# Antibody Fv variants against the 3-isopropylmalate dehydratase small subunit

A surface that mixes exposed aromatic and aliphatic side chains with charges of both signs poses a double problem: a binder must cover the nonpolar groups without stranding or repelling the charged ones. The site examined here, formed by helices and loops of the 3-isopropylmalate dehydratase small subunit from Hyphomicrobiales, was such a surface. All structures and effects on binding were computed rather than measured.

Target sequence: MRKIDRLVSPAACLMADNISTDIISPSYLYLRPRSAYATGLFSPWRYNEDGSPNADFPLNQPGMGEAKILVTGPNFGCGSSREIAVWCLQDYGIDCVIGTSFGDIFFENALKSGLVAIKLAEADVERLVSVLQVSDQPVLVVDLTSQTIGMPDATAMPFAMDEFRRTAHIDGLDEIDIILRCLPDIESFQHRAHTETPWLLESTRPAIQS

Starting Fv: VH: EVQLVESGGGLIQPGGSLRLSCAASGLILEDYVMSWVRQAPGKGLEWVSVIVDDSNIRYADSVKGRFTISRDNSKNTLYLQMNSLRAEDTAVYYCARLDWNKSSWGQGTLVTVSS VL: DIQMTQSPSSLSASVGDRVTITCQASQDILILLNWYQQKPGKAPKLLIYDADELQTGVPSRFSGSGSGTDFTFTISSLQPEDIATYYCQQSYKLELTFGQGTRLEIK

In silico complex, binder last:
Amino acid sequence: MRKIDRLVSPAACLMADNISTDIISPSYLYLRPRSAYATGLFSPWRYNEDGSPNADFPLNQPGMGEAKILVTGPNFGCGSSREIAVWCLQDYGIDCVIGTSFGDIFFENALKSGLVAIKLAEADVERLVSVLQVSDQPVLVVDLTSQTIGMPDATAMPFAMDEFRRTAHIDGLDEIDIILRCLPDIESFQHRAHTETPWLLESTRPAIQS
Amino acid sequence: EVQLVESGGGLIQPGGSLRLSCAASGLILEDYVMSWVRQAPGKGLEWVSVIVDDSNIRYADSVKGRFTISRDNSKNTLYLQMNSLRAEDTAVYYCARLDWNKSSWGQGTLVTVSS
Amino acid sequence: DIQMTQSPSSLSASVGDRVTITCQASQDILILLNWYQQKPGKAPKLLIYDADELQTGVPSRFSGSGSGTDFTFTISSLQPEDIATYYCQQSYKLELTFGQGTRLEIK
């Protein structure tokens, strides 16, 4: 996965509950090559009926064309479990999603593909959004080393992240690297239990994409 | 050259079962979204089912619970298991790849459901 | 599922006539609408994709337009070989539903 330890970017607020993978990565994208994923991201909301950009959609607003950070409502990425939703976000240029919760499989797929997903308490998301909405420069500094989000009002907000997940992003671990880091625990388990460990040798690494 | 060849059609009584097969050459079925489309004699095209992968399958309301689409990637073959067949299931069944900008169709196989 | 409604169900026209067929979707499908031609005893053939994009090898007398819910298919100058049934089909959802078809005949 791509290394991310510190990210400085405008942040767009897409504050709706239960944004499903049908909105993030509409099913017509299964019929299209990966080159269509960036254009297809949020297409039910991002475009008008005639295919023109919806000016009210957060990523289409002035200054948000280069945004790499998305702030969302709870349960982002709910619905069907597919890597395509994460790939659409990444191909568009989103590197980090911040919200109170995520669909379980979306959250796992985010790690697999190197998309940073940060869970915050509801009050912290509300504060984050309020500071962004009143700022002339709605830029966040997401620092995985210090586990802080630097905000436009010059304050910082801490966030919790699982240590394995955090180091996977910082070090840019691939599937083989993850297996190698688990090897001491697997060897201890195998020694005691005489169990077959198919995940060590049965990599599901994707084929070369696009 | 892409070729899709359906087989397994025939005459069956109502309530019976058939399994249709679609052997592919010139494309690897695992790489594509595959569909079954049917056409009753003298009628229009009706989409029946689509498979993206084992966890992403869709069925027309008229066949849900009775038909099962599947694929065997080692044989490069698409299947349609049809159970509890009814007279209204009488049609030519096409195996199809229906991309946004391309389509590939088999010749079709006739299923007749008659008492 | 998205319902696709074509109009008319059938029509007769003379060689050289302009022919127009319409298709209406039960919901917004953006521009994700295809047109197929089916001749008797043959599998369908894709003519137009994404509302207005002509498939390779399709004569320029065929065209399409529309977006959202309302779409139009046009043959600018009807030829004898254009006798067929024409179908619209949405590609917005994986439930790849077709219109009921329009049978085109030569007078």
């Amino acid at each position: 996965m791509r290394k991310i330890d510190r990210l400085v970017s405008p942040a767009a607020c897409l504050m709706a509950d239960n944004i499903s993978t049908d909105i993030i990565s509409p099913s017509y994208l299964y019929l299209r090559p990966r080159s269509a994923y960036a254009t297809g991201l949020f297409s039910p909301w991002r475009y008008n009926e005639d295919g023109s950009p919806n000016a009210d959609f957060p990523l289409n607003q002035p200054g948000m064309g280069e945004a790499k950070i998305l702030v969302t409502g709870p349960n982002f990425g709910c619905g069907s479990s597919r890597e395509i939703a994460v790939w659409c976000l990444q191909d568009y240029g989103i590197d980090c999603v911040i919200g109170t919760s995520f669909g379980d499989i979306f959250f796992e797929n985010a790690l697999k593909s190197g998309l940073v997903a940060i869970k915050l308490a509801e009050a912290d998301v509300e504060r984050l959004v309020s500071v962004l909405q009143v700022s002339d420069q709605p830029v966040l500094v997401v620092d995985l080393t210090s586990q802080t989000i630097g905000m436009p009002d010059a304050t910082a907000m801490p966030f919790a992240m699982d240590e394995f997940r955090r180091t996977a992003h910082i070090d840019g671990l691939d599937e083989i690297d993850i297996i190698l880091r688990c090897l001491p625990d697997i060897e201890s388990f195998q020694h005691r239990a005489h169990t077959e460990t198919p995940w060590l040798l049965e990599s599901t690494r994707p084929a070369i994409q696009s | 050259e892409v070729q899709l060849v359906e087989s397994g059609g025939g005459l069956i009584q109502p309530g019976g079962s058939l399994r249709l097969s679609c052997a592919a050459s010139g494309l690897i079925l695992e790489d594509y979204v595959m569909s079954w489309v049917r056409q009753a004699p003298g009628k229009g095209l009706e989409w029946v089912s689509v498979i993206v992968d084992d966890s992403n399958i869709r069925y027309a309301d008229s066949v849900k619970g009775r038909f099962t689409i599947s694929r065997d990637n080692s044989k490069n073959t698409l299947y349609l298991q049809m159970n509890s067949l009814r007279a209204e299931d009488t049609a030519v069944y096409y195996c199809a790849r229906l991309d946004w900008n391309k389509s590939s169709w088999g010749q079709g196989t006739l299923v007749t459901v008659s008492s | 599922d998205i319902q696709m409604t074509q109009s008319p169900s059938s029509l007769s026209a003379s060689v050289g006539d302009r022919v127009t067929i319409t298709c209406q979707a039960s919901q917004d499908i953006l521009i994700l609408l295809n047109w197929y031609q089916q001749k008797p005893g043959k599998a369908p053939k894709l003519l137009i994709y994404d509302a207005d994009e002509l498939q390779t090898g399709v004569p320029s007398r065929f065209s399409g337009s529309g977006s959202g819910t309302d779409f139009t298919f046009t043959i600018s100058s009807l030829q004898p070989e254009d006798i067929a049934t024409y179908y619209c089909q949405q590609s917005y959802k994986l439930e790849l539903t077709f219109g009921q078809g329009t049978r085109l005949e030569i007078k």

Numbering is sequential along each chain and follows no antibody scheme. Binder residues carry the prefix VH or VL; all others belong to the target. Each variant was built from and compared with the reference, the best design up to that point.

In the starting model, VH V33, VH V52, VL L32, VL Y92 and VL L94 covered a nonpolar patch formed by target Y28, Y30 and L31. VH W100 lay against R32 and P33, and VL D50 formed a salt bridge with R32. Like charges met where VL D28 approached E49 and VH R58 approached R82.

## The Y28–L31 patch

Variant 1 combined VH D99Y, VL D50N and VL Y92E, and predicted binding was greatly reduced. No reliable complex was obtained, so any explanation rests on the reference contacts. Asparagine lacked the charge that paired VL D50 with R32, and glutamate replaced a ring that had rested on Y28. Either loss could have contributed.

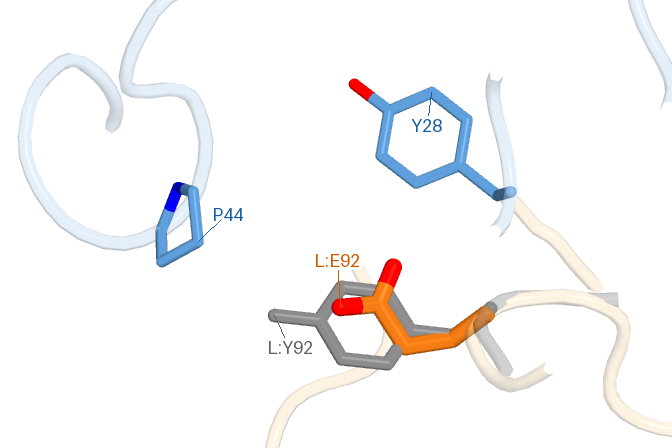
VL Y92E near target Y28 and P44, overlaid on the reference pose, with the old side chain gray, the new one orange and target residues blue. Dashes in these pictures mark polar contacts in a single prediction; the description keeps to bonds found in a majority of the models.

With VH S55F, VH D99Y and VL L96A, variant 2 also showed much reduced predicted binding and no dependable pose. VH S55 had only grazed R82, as VH D99 and VL L96 had grazed L31. These marginal contacts did not explain the result.

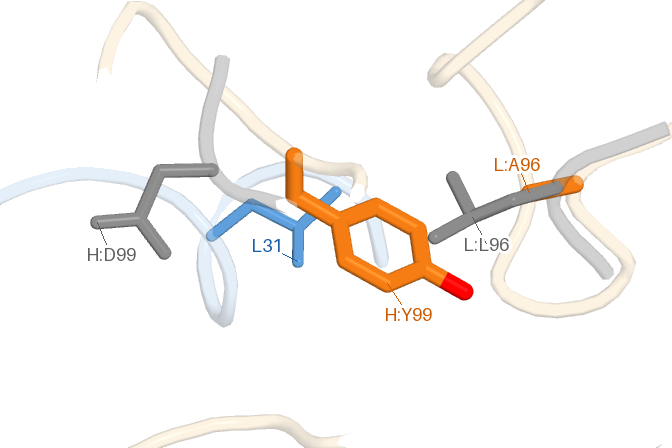
VH D99Y and VL L96A near target L31, overlaid on the reference pose.

Variant 3 carried VH V52W, VL L32Q and VL Y92L. Predicted binding was sharply reduced, and the Fv could not be placed with confidence. Tryptophan may have been too large where valine met Y30, while the VL mutations made the surface facing Y28 more polar and removed its aromatic ring.

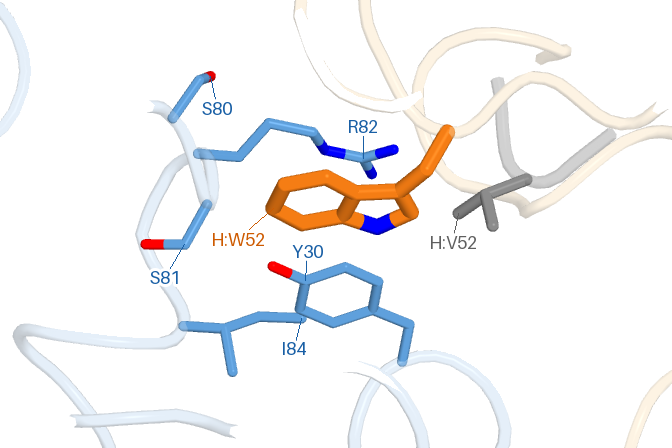
VH V52W with target Y30, S80, S81, R82 and I84.

VL L94F alone, in variant 4, greatly reduced predicted binding and left the pose uncertain. The leucine had nestled against S27, Y30 and L31, with its backbone hydrogen-bonded to S27. Because phenylalanine is also nonpolar, the likely difficulty was fitting a larger, flat ring into that space.

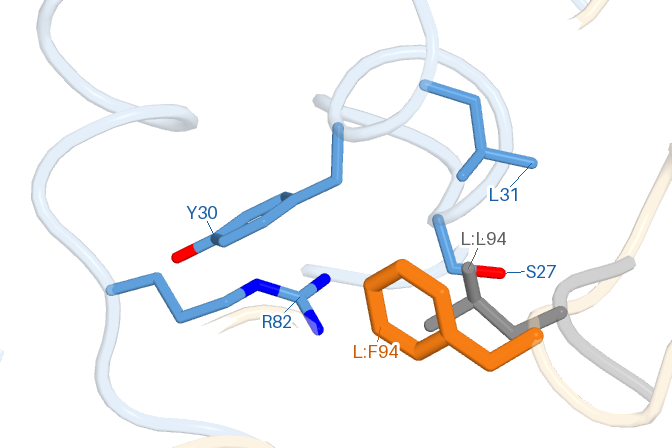
VL L94F with target S27, Y30, L31 and R82.

## R32 and the VL loops

For variant 5, comprising VH V52T, VH D99Y and VL D50Y, predicted binding was heavily reduced. No credible pose emerged. Threonine kept the shape of valine but introduced a hydroxyl beside Y30, and tyrosine at VL 50 could not supply a salt bridge to R32.

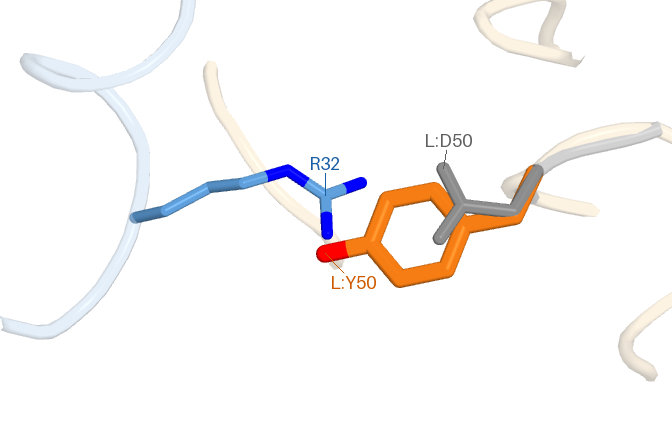
VL D50Y beside target R32, overlaid on the reference pose.

Variant 6 introduced VH D99W, VL L32Y and VL D50E, again with greatly reduced predicted binding and no settled complex. The acid facing R32 was retained but lengthened, and larger rings were introduced near L31 and Y28. Crowding was plausible, although its source could not be isolated.

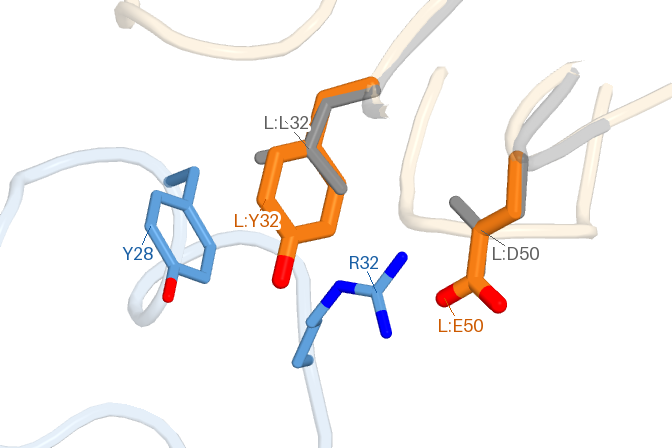
VL L32Y and VL D50E with target Y28 and R32, overlaid on the reference pose.

When VH R58K, VL L30R and VL L32G were combined in variant 7, predicted binding was markedly reduced and the placement became unreliable. Lysine preserved the positive charge near R82, and glycine removed the side chain that had contacted Y28. VL L30 had only brushed S43, N48 and E49; whether arginine could pair with E49 remained unknown.

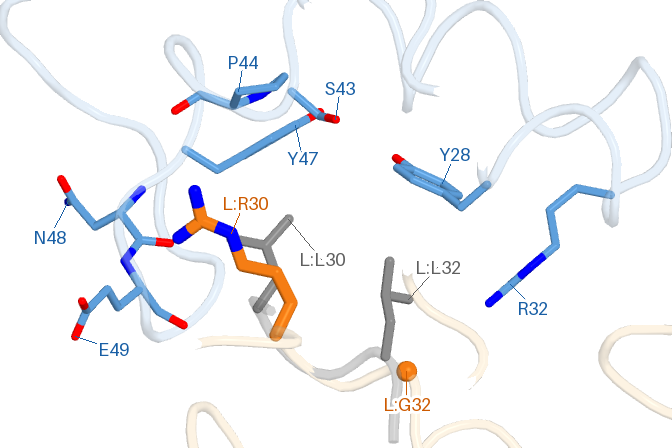
VL L30R and VL L32G with target Y28, R32, S43, P44, Y47, N48 and E49.

Variant 8 contained VL D50E, VL S91D and VL L94F, and its predicted binding was strongly reduced, without a trustworthy pose. VL L94F had been sufficient for such a loss in variant 4. Little could therefore be inferred about lengthening the acid facing R32 or replacing VL S91, which lay at the edge of Y28 and L31.

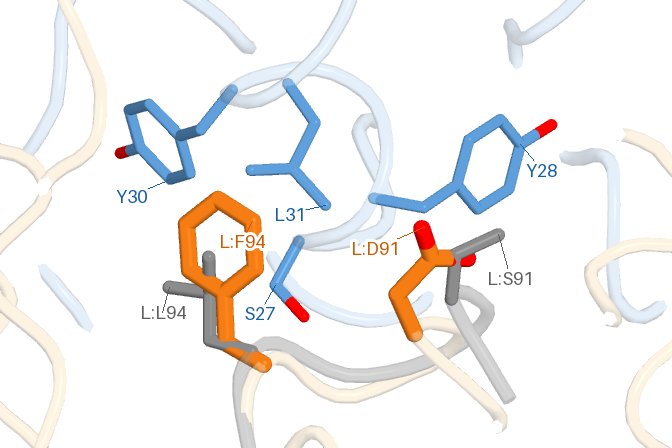
VL L94F and VL S91D with target S27, Y28, Y30 and L31, overlaid on the reference pose.

## The central patch and the E49 edge

Variant 9 combined VH D99Y, VL D28N and VL Y92W. Predicted binding was improved, and this became the reference. Where VH D99 had scarcely reached L31, tyrosine lay against L31, R32 and P33 and hydrogen-bonded to the R32 backbone. VL N28 kept the contact with E49 without the like charge. The broader ring of VL W92 covered P26 and P44 as well as Y28, and its backbone bonded to that of Y28.

Elsewhere, VH S55 gained hydrogen bonds to R82 and VH W100 a backbone bond with L31, while VL L94 lost its bond to S27. No single mutation could be credited. VH D99Y had also appeared in variants 1, 2 and 5, showing that a poor combination need not rule out each of its members.

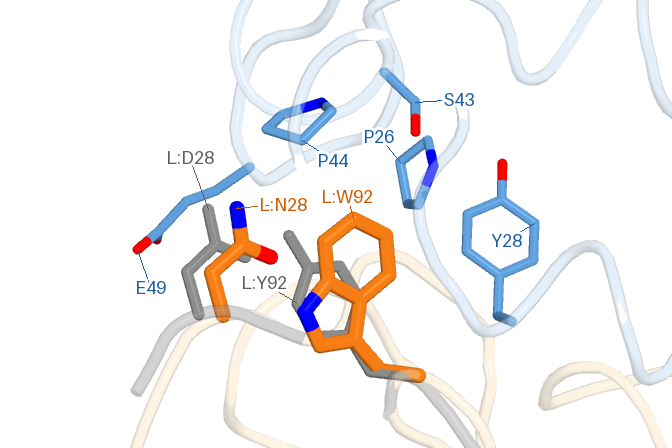
VL Y92W and VL D28N with target P26, Y28, S43, P44 and E49.

In variant 10, the single mutation VH V33W left predicted binding far reduced, with no convincing pose. Valine had sat against Y30 and L31, and the much larger indole probably could not be accommodated there.

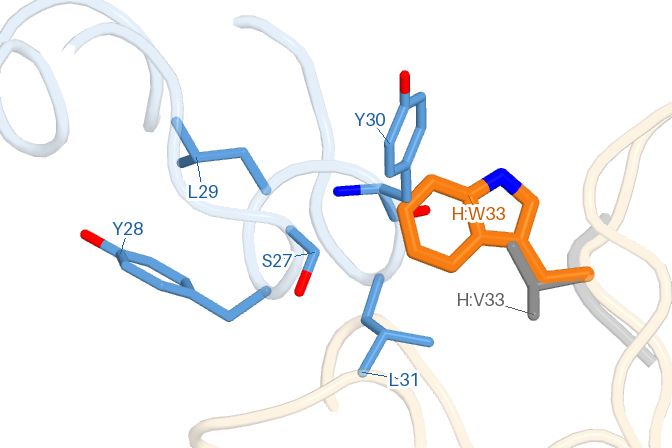
VH V33W with target S27, Y28, L29, Y30 and L31, overlaid on the reference pose.

Variant 11 joined VH S55A, VL N28D and VL L32R. Predicted binding was severely reduced, and no reliable complex formed in the model. The mutations removed a hydroxyl suited to bonding with R82, restored the acid beside E49, and put a positive charge where leucine had met Y28, near target R32. Each was a plausible liability.

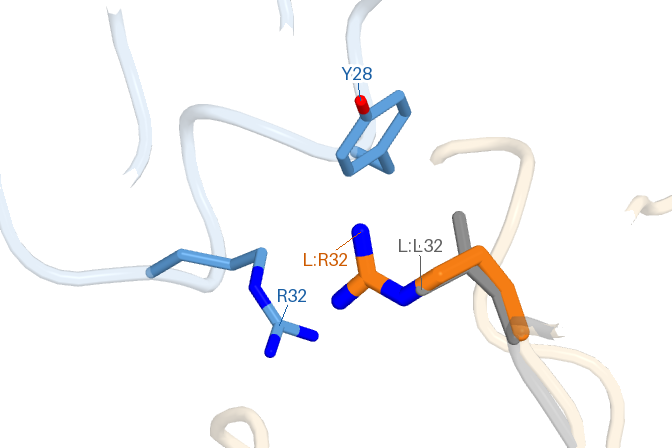
VL L32R with target Y28 and R32, overlaid on the reference pose.

## The surroundings of R32 and R82

VH D53N, VL D50P and VL S91K together, in variant 12, greatly reduced predicted binding and left the Fv without a clear position. Proline removed the salt-bridge partner of R32 while lysine added a like charge nearby. The acid at the fringe of R82 was also lost, so both arginines probably faced a less complementary surface.

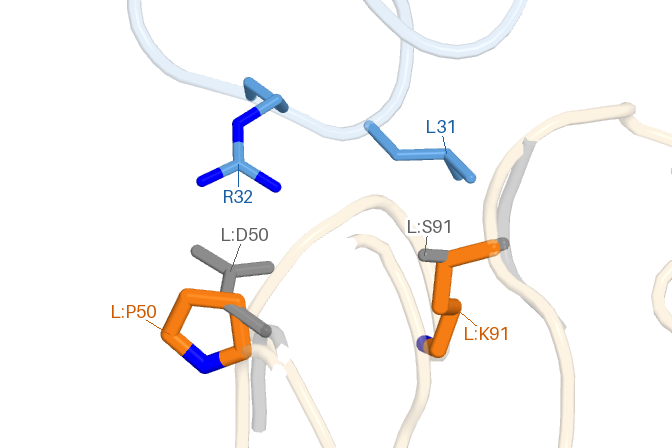
VL D50P and VL S91K with target L31 and R32, overlaid on the reference pose.

Variant 13 carried only VH N56R, yet predicted binding was drastically reduced and the pose was uncertain. Asparagine had made only glancing contact with Y30 and R82. The loss therefore more likely reflected what arginine added: a long, positive side chain next to target R82.

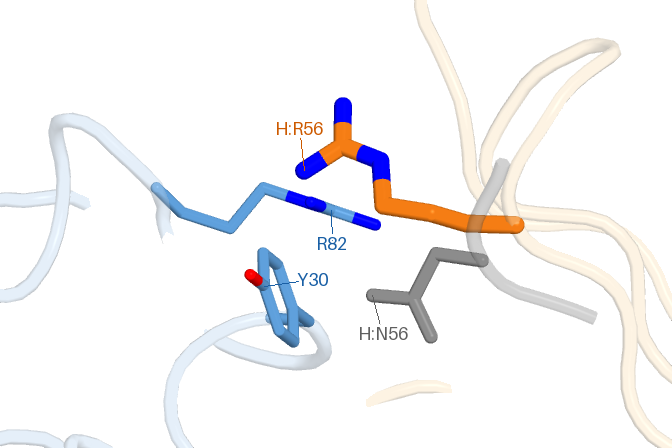
VH N56R with target Y30 and R82, overlaid on the reference pose.

For VH Y99F, VL L32K and VL L94D, in variant 14, predicted binding was much reduced and no dependable structure resulted. Phenylalanine lacked the hydroxyl available for bonding to the R32 backbone. Charges also replaced the leucines facing Y28 and the S27, Y30 and L31 cluster, where burying them would probably have been costly.

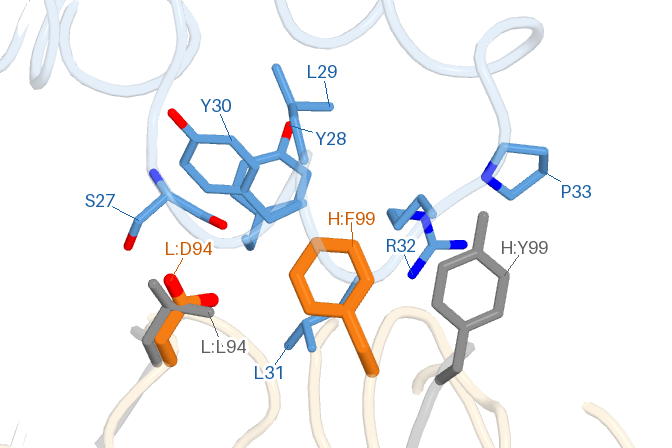
VH Y99F and VL L94D with target S27, Y28, L29, Y30, L31, R32 and P33, overlaid on the reference pose.

Variant 15 introduced VL S91D alone and improved predicted binding, becoming the reference. Serine had merely skirted Y28 and L31, whereas aspartate rested against L31 and joined VL D50 in salt-bridging R32. This charge pairing apparently outweighed the loss of the VH S55 backbone bond to R82. The same mutation had been present in variant 8, where VL L94F may have masked any benefit.

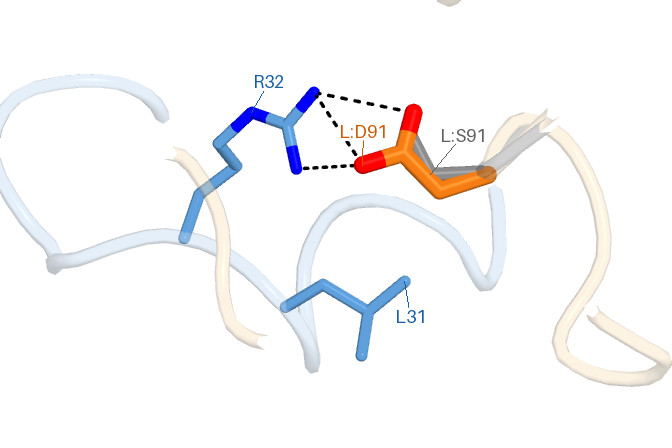
VL S91D with target L31 and R32.

With VH N56L, VL I31Q and VL L32I, variant 16 showed improved predicted binding and replaced the reference. VH L56 packed against Y30 and R82, where asparagine had only grazed Y30; unlike the arginine of variant 13, it offered nonpolar surface without charge. VL I32 preserved the contact with Y28, and neither residue at VL 31 touched the target consistently. VL L30 also gained contact with Y47, and the VL W92 backbone bonded to S27. The individual contributions were not separated.

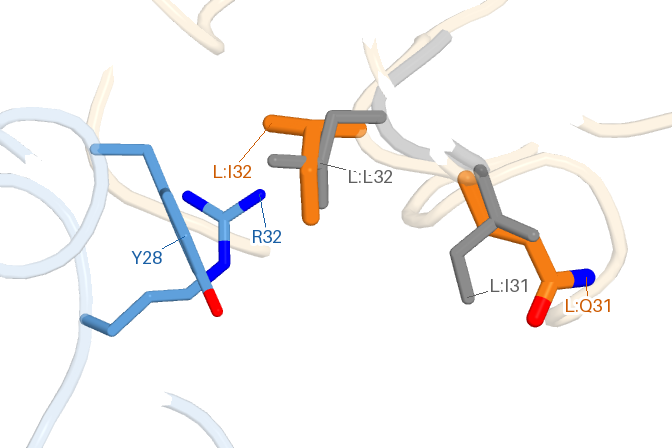
VL L32I and VL I31Q with target Y28 and R32.

## The assembled interface

Variant 16 was the best design overall, with a confidently modelled interface and predicted binding greatly improved over the start. It retained VH N56L and VH D99Y, together with VL D28N, VL I31Q, VL L32I, VL S91D and VL Y92W.

Final Fv: VH: EVQLVESGGGLIQPGGSLRLSCAASGLILEDYVMSWVRQAPGKGLEWVSVIVDDSLIRYADSVKGRFTISRDNSKNTLYLQMNSLRAEDTAVYYCARLYWNKSSWGQGTLVTVSS VL: DIQMTQSPSSLSASVGDRVTITCQASQNILQILNWYQQKPGKAPKLLIYDADELQTGVPSRFSGSGSGTDFTFTISSLQPEDIATYYCQQDWKLELTFGQGTRLEIK

In this model, VH D53 also formed a salt bridge with R82. Framework residues VL S67 and VL G68 hydrogen-bonded to the E49 backbone.

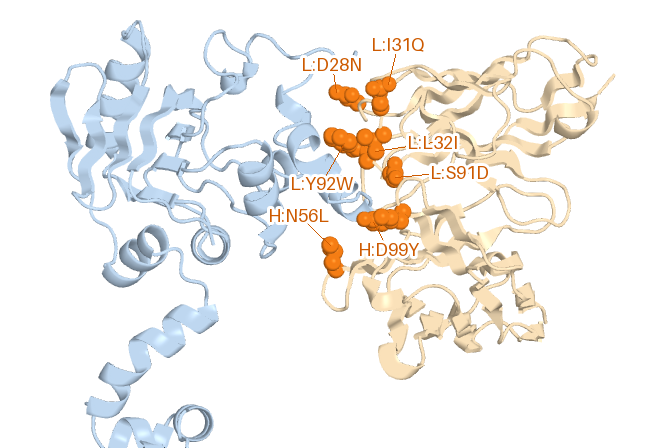
The whole final complex, with the target pale blue, the binder pale orange and side chains that differ from the start as orange spheres.

Taken together, the predictions favored aliphatic side chains over target Y28, Y30 and L31, supplied by VH V33, VH V52, VH L56, VL I32 and VL L94. Large rings were accommodated at particular places: VL W92 against P26, Y28 and P44, and VH Y99 and VH W100 along L31 to P33, each also making a hydrogen bond to the target backbone. The preferred design met R32 with aspartates at VL 50 and VL 91, R82 with VH D53 and VH S55, and E49 with neutral VL N28.

The clearest mutations to avoid, each tested alone, were VH V33W, VL L94F and VH N56R, which pointed to limited room over Y30 and L31 and to repulsion near R82. Less directly, because these changes occurred only in combinations, the predictions disfavored replacing VL D50 or putting charges on the nonpolar patch at VL 32, VL 92 or VL 94.